Mutating a minibinder against a NatK-like kinase domain

A leucine, set between a serine and an arginine on a target helix, lay in the middle of the binding site. The target was the sensor histidine kinase NatK-like C-terminal domain-containing protein from Oscillibacter sp., and the binder was a 65-residue minibinder. All structures and binding effects here were computed from modelled interfaces, not measured.

Target sequence: MLSGNRVMDAVISLRMMEAKRSFIRFETKLVLPERIPLSDVIFASLVGNLLDNAVEACKKLPEEDREIQFEIRPWKQMLYIYCANSSDGAYQLGTRGVLLTTKQSSGHGIGVRRMREIVEQTGGTCQFEPEDKRFTVSIMIPLEENQA

Starting binder: MLANLSPEQRRRFDEAQREFEELGDEDARMAAEIFRTIAEGVPGPDFDELFDDNMRVYARILAAR

Modelled complex:
Amino acid sequence: MLSGNRVMDAVISLRMMEAKRSFIRFETKLVLPERIPLSDVIFASLVGNLLDNAVEACKKLPEEDREIQFEIRPWKQMLYIYCANSSDGAYQLGTRGVLLTTKQSSGHGIGVRRMREIVEQTGGTCQFEPEDKRFTVSIMIPLEENQA
Amino acid sequence: MLANLSPEQRRRFDEAQREFEELGDEDARMAAEIFRTIAEGVPGPDFDELFDDNMRVYARILAAR
Repeated sequence: MLSGNRVMDAVISLRMMEAKRSFIRFETKLVLPERIPLSDVIFASLVGNLLDNAVEACKKLPEEDREIQFEIRPWKQMLYIYCANSSDGAYQLGTRGVLLTTKQSSGHGIGVRRMREIVEQTGGTCQFEPEDKRFTVSIMIPLEENQA
Repeated sequence: MLANLSPEQRRRFDEAQREFEELGDEDARMAAEIFRTIAEGVPGPDFDELFDDNMRVYARILAAR
């Protein structure tokens, strides 16, 4: 049991199994607060899309280069979600230099846009940092009702 | 319970469970248990997207054999 949320743990475990079979080194650190301003289903979907993008990117690389770092933890009044993966540097960027997602190039990819929509509904932020050999997603979700 | 599944989702779930059971290895057994947990523990209106996403993952696990 990774985090104590049964559905989210299952979603993560399935991706960890895919990563293992694809020779991806997968590091994870999970600390969940008691409450998150998202339903369990929506939060599990956010995490699943994040990890799916990371696994897909790693699989384009030689086995020895495949690495994912995944972390969820409280940070001050926010929930911090971090996912970094090895990358080949071949990104598709939109009008504002925003990653359109590799899923769109391979079919029905809506992962980046869906992730952004989910995070924005919480009042949080979702930042993508595409680099030559590394891709990082940093998500911050407020944990309490607005302190305006 | 699998009450959240549509008839089509139920058929896809049942087929997937049989495929994993037929493989007979430890990883296949674990993947089947994990997917059942997702299918059983996901009530509510946003389930279809989660089910489809996880169905794609298990298909990739099968293909990676």

That leucine, target L14, belonged to a nonpolar strip with A10, V11 and M17, bordered by charged R15, E18 and R21. The binder's second and third helices lay against it, the third also reaching target V41. Each candidate was made from the best design so far, the reference, and compared with it.

The first candidate, N to F at position 54, behaved as an improved binder in the prediction. The asparagine had hydrogen-bonded to target R15, whereas the phenylalanine packed against L14. Binder D53 picked up a salt bridge with R15, while binder E49 lost one with target R114. Covering the leucine with a nonpolar ring probably outweighed the losses. This became the reference.

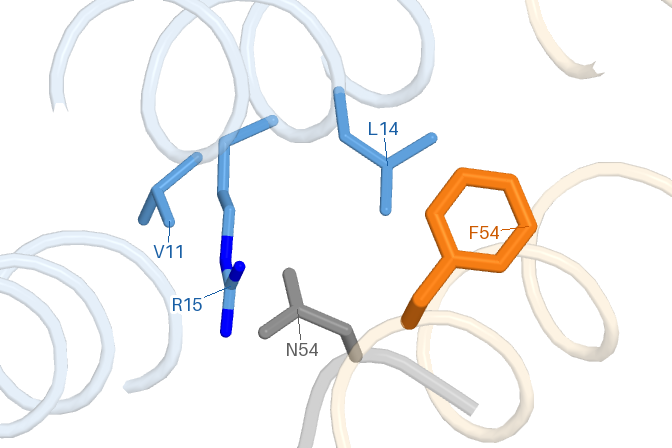
N to F at binder position 54, with the old side chain gray, the new one orange, and target V11, L14 and R15 blue. Here and below, any dashes link polar atoms that lie close in one sampled model; the text counts only contacts that most of the models share.

Next came D to N at position 27, E to F at 49 and R to E at 60, which I read as a large loss for predicted binding. No reliable pose emerged. In the reference, binder D27 had paired with target R21, and binder R60 with target E18 and D52. Removing one charge and reversing the other plausibly undid those bridges, though individual effects could not be separated.

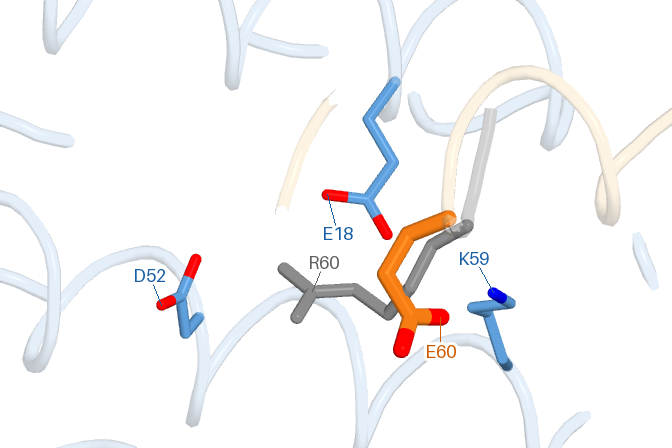
R to E at binder position 60, with target E18, D52 and K59.

The entry for I to L at position 34, E to V at 49 and A to E at 63 was favorable for predicted binding. Binder L34 touched target A10, S13 and L14, as the isoleucine had. Binder V49 rested on target V41, which the glutamate had only grazed, and position 63 stayed clear of the target. A better nonpolar match at 49 was a possible, unisolated cause. All three mutations entered the reference.

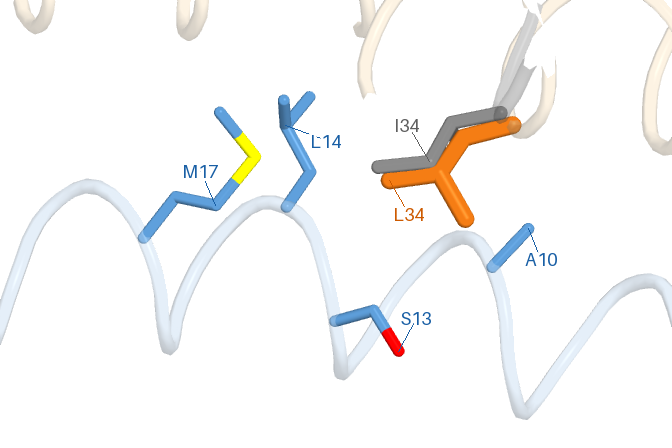
I to L at binder position 34, with target A10, S13, L14 and M17.

Within the binder, M to Q at position 1 with D to E at 46 increased the predicted affinity. Position 1 had no lasting target contact either way. Binder E46 kept the packing against target V41 but came near the like charge of D40, so the contacts did not explain the gain. Both mutations were carried forward.

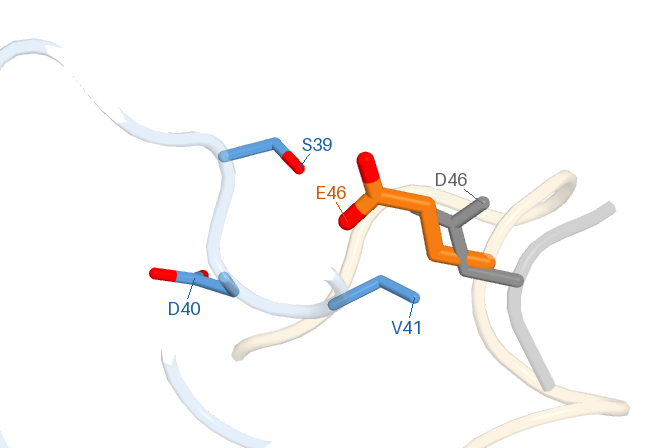
D to E at binder position 46, with target S39, D40 and V41.

When S to T at position 6 and G to T at 41 were introduced, the modelled complex was about as tight as before. Binder position 6 remained away from the target. Binder T41 leaned on target V7, which the glycine had hardly reached, but this brought no evident benefit. The reference stood.

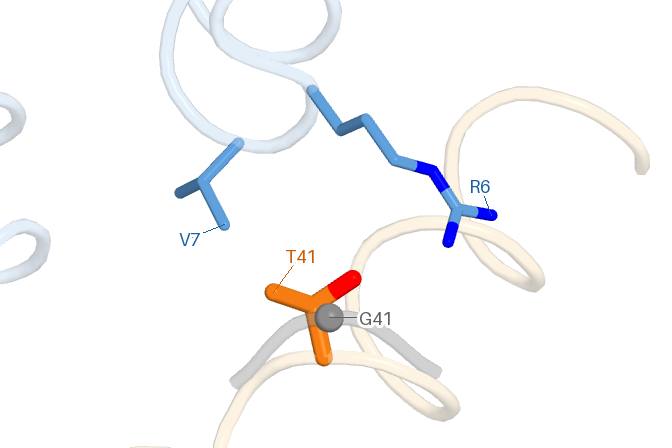
G to T at binder position 41, with target R6 and V7.

The candidate with G to E at position 41, E to K at 46 and I to P at 61 was predicted to bind far less tightly. Binder E41 formed a salt bridge with target R6, and binder K46 still touched target V41. Binder I61 had covered target L14, M17 and E18, but the proline met only E18 and R21, with binder Y58 taking over the nonpolar pair. Proline lacks the backbone hydrogen a helix needs, making it my main suspect.

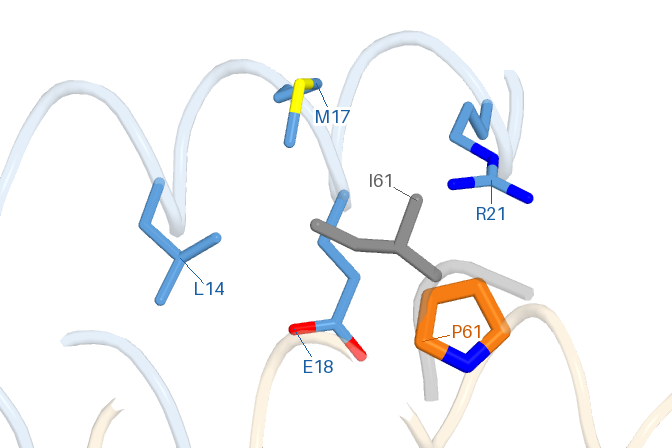
I to P at binder position 61, with target L14, M17, E18 and R21.

A variant with M to V at position 30, D to E at 53 and V to F at 57 behaved as a severely compromised binder in the calculation. It could not be placed with confidence. Binder M30 had lain on target M17, binder D53 had bridged to R15, and binder V57 had met L14. A shorter chain at 30 or a crowding ring at 57 might have spoiled the fit.

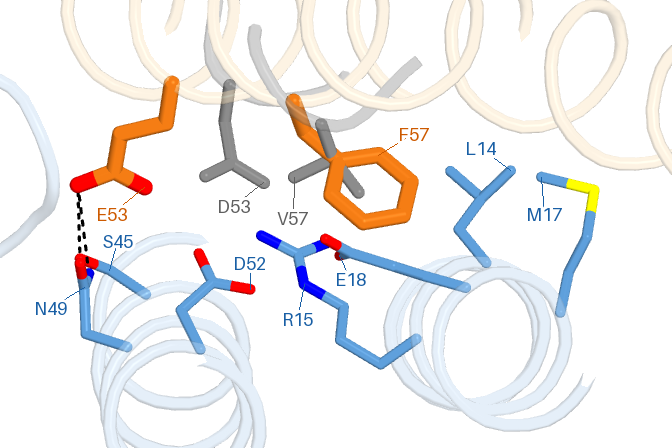
V to F at binder position 57 and D to E at 53, with target L14, R15, M17, E18, S45, N49 and D52.

As I saw it, G to I at position 41 with F to Y at 54 was a heavy loss for predicted binding. Binder I41 touched target R6. The tyrosine stayed on L14 and added a hydrogen bond to the backbone of target A10, but binder I38 left A10 and binder V42 left target V7. Either the hydroxyl or the bulk at 41 may have displaced the neighboring packing.

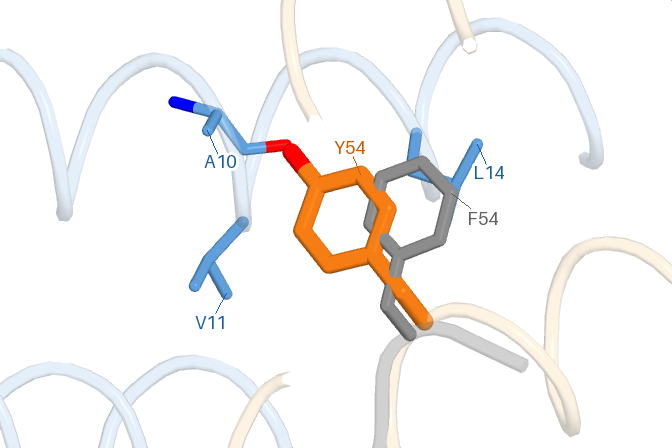
F to Y at binder position 54, with target A10, V11 and L14.

For E to S at position 46 with R to F at 56, the computed effect on binding was unfavorable. The serine retained target V41 and removed the like-charge approach to D40. Binder F56 reached target H108, where the arginine had held no stable contact. Both looked helpful, so the contacts left the decline unexplained.

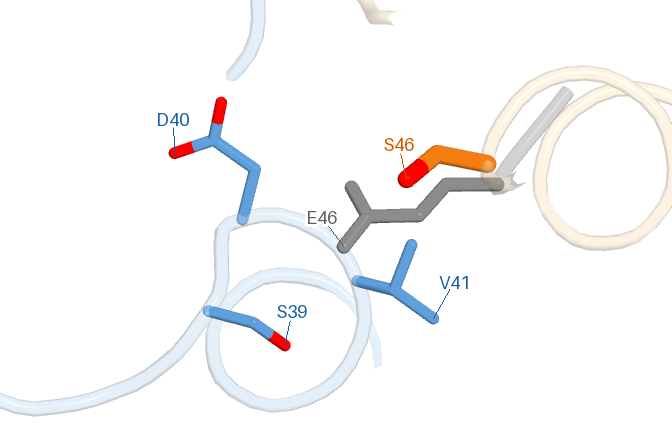
E to S at binder position 46, with target S39, D40 and V41.

Changing D to K at position 27, F to I at 54 and A to E at 64 sharply decreased the predicted affinity. Binder K27 put a positive charge beside target R21, replacing a salt bridge. Binder I54 still met L14, but the second helix lost contacts with target S13 and A10. Binder E64 bonded to target S22 and K59 while nearing acidic E18. Repulsion and the missing ring could both have contributed.

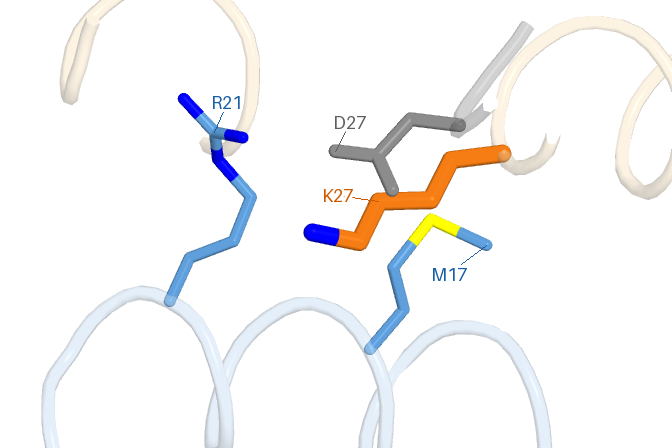
D to K at binder position 27, with target M17 and R21.

With M to S at position 30, P to L at 43 and R to P at 60, the modelled complex was much weaker. Binder S30 still touched target M17, and position 43 stayed out of contact. Binder P60 gave up the bridges to target E18 and D52. The pose shifted, and binder V57 and I61 came off L14, consistent with proline disturbing the third helix.

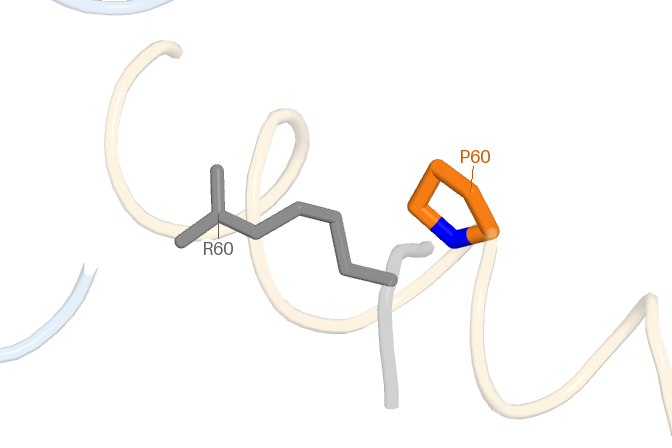
R to P at binder position 60, with the old binder laid onto the new pose and no target residue near enough to draw.

The combination of E to H at position 46, D to K at 53 and Y to E at 58 was expected to bind far less tightly. No dependable pose was found. A lysine at 53 would have faced target R15 with a like charge, and a glutamate at 58 would have brought charge near L14, which the tyrosine had brushed. Either could have been costly.

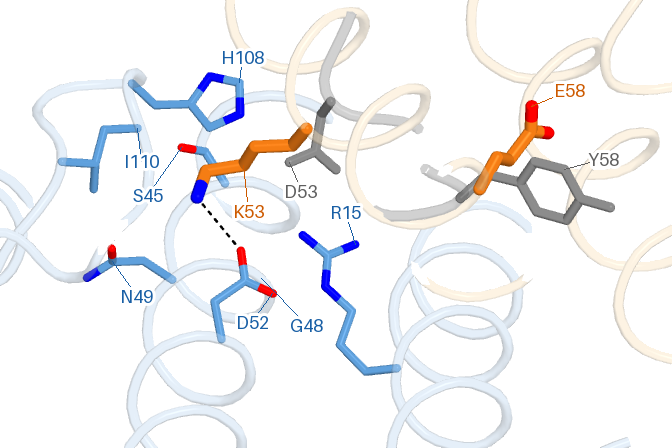
D to K at binder position 53 and Y to E at 58, with target R15, S45, G48, N49, D52, H108 and I110.

The candidate carrying V to N at position 42, P to D at 45 and D to E at 53 was modelled as a badly compromised binder. Binder N42 exchanged the valine's packing on target V7 for a hydrogen bond to D40. Position 45 stayed off the target, and binder E53 preserved the bridge to R15. The lost nonpolar contact, or altered geometry at the start of the third helix, might have been responsible.

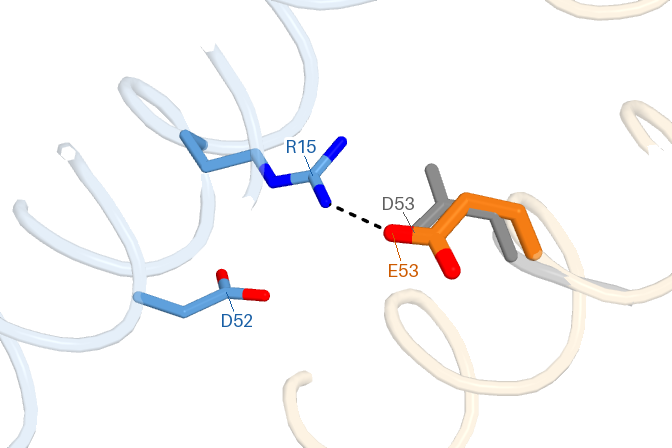
D to E at binder position 53, with target R15 and D52.

In my reading, L to H at position 34, D to Q at 53 and R to H at 56 amounted to a major loss for predicted binding. Binder H34 only skimmed target S13, abandoning A10 and L14. Binder Q53 touched target V11 and A44 but held R15 by a hydrogen bond in place of a salt bridge. A new hydrogen bond from binder H56 to target D52 apparently did not compensate.

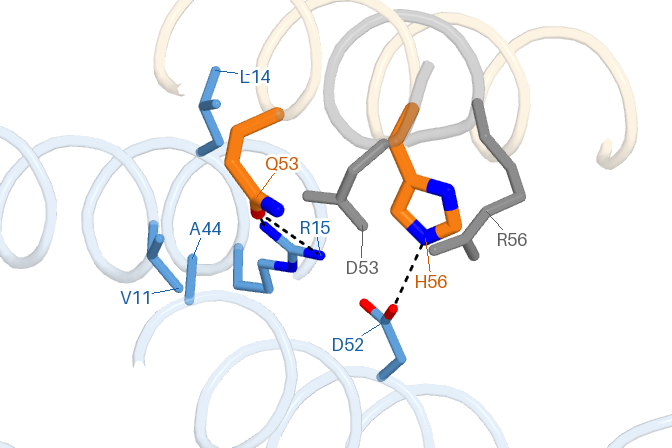
D to Q at binder position 53 and R to H at 56, with target V11, L14, R15, A44 and D52.

The entry for G to E at position 41, P to R at 43 and L to I at 50 was roughly neutral for predicted binding. Binder E41 again bridged to target R6, R43 made no lasting contact, and I50 met target V41 as the leucine had. This suggested that E41 had not driven the earlier decline in the candidate with P61. The reference was kept.

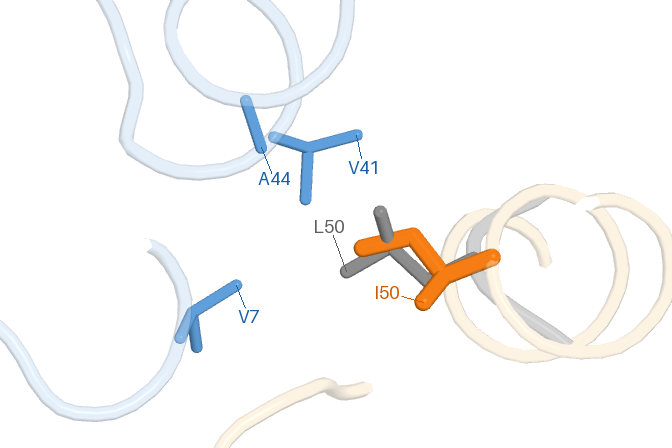
L to I at binder position 50, with target V7, V41 and A44.

On its own, G to T at position 41 left the predicted affinity essentially unaltered. The threonine again touched target V7, while binder L34 lost contact with L14. The gain and loss may have offset each other, and the mutation was not retained.

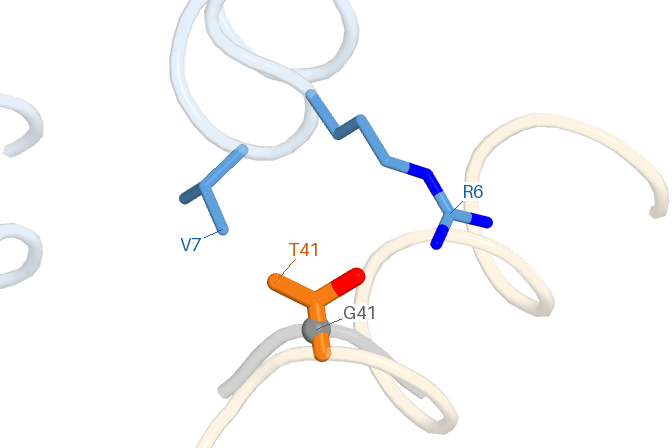
G to T at binder position 41, with target R6 and V7.

When L to F at position 50, F to W at 54 and V to M at 57 were introduced, the predicted complex was far weaker. No trustworthy pose formed. Binder L50 had met target V41, and F54 and V57 had shared L14. Enlarging them together probably overfilled the face of the third helix.

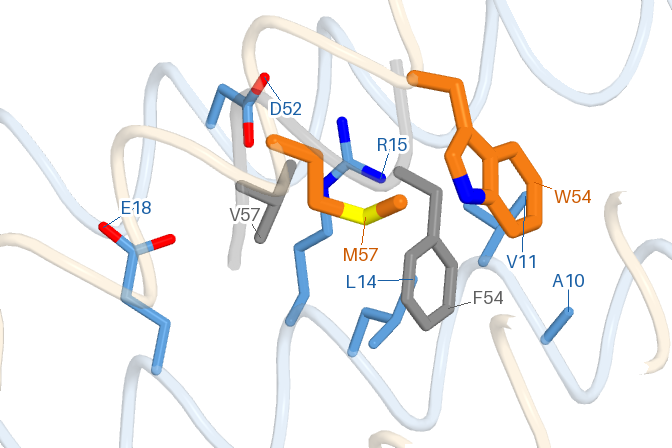
V to M at binder position 57 and F to W at 54, with target A10, V11, L14, R15, E18 and D52.

The best design overall was the fourth candidate, which had a confidently modelled interface and was predicted to bind far better than the start. It carried Q1, L34, E46, V49, F54 and E63, of which only F54 had been tested alone.

Final binder: QLANLSPEQRRRFDEAQREFEELGDEDARMAAELFRTIAEGVPGPEFDVLFDDFMRVYARILEAR

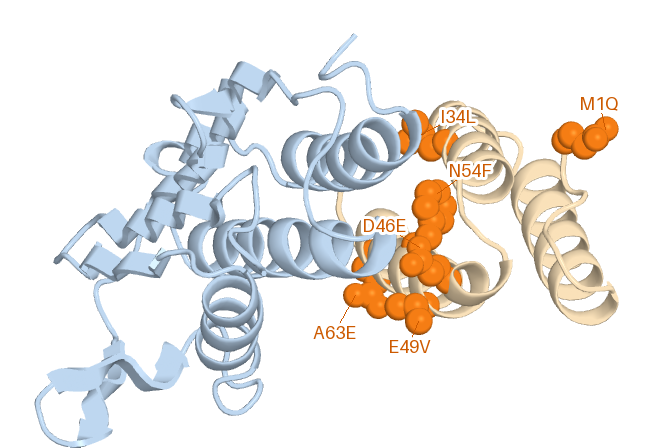
The whole final complex, with the target pale blue, the binder pale orange, and side chains differing from the start as orange spheres.

For this target, the predictions favored close nonpolar cover of L14 by binder L34, F54, V57 and I61, with phenylalanine at 54 the best-supported choice. Around them, binder M30 met target M17, I38 met A10, V42 met V7, and V49 and L50 met V41. They also favored matched charges at the border: binder D27 against target R21, D53 against R15, and R60 against E18 and D52. Binder E46 belonged to the favored design for unclear reasons, and extra contacts from position 41 brought no clear gain.

The predictions disfavored candidates with proline late in the third helix, reversed border charges, polar replacements at binder 34 or 42, or larger side chains around target L14. Those warnings came from combined mutations, so each remained an inference.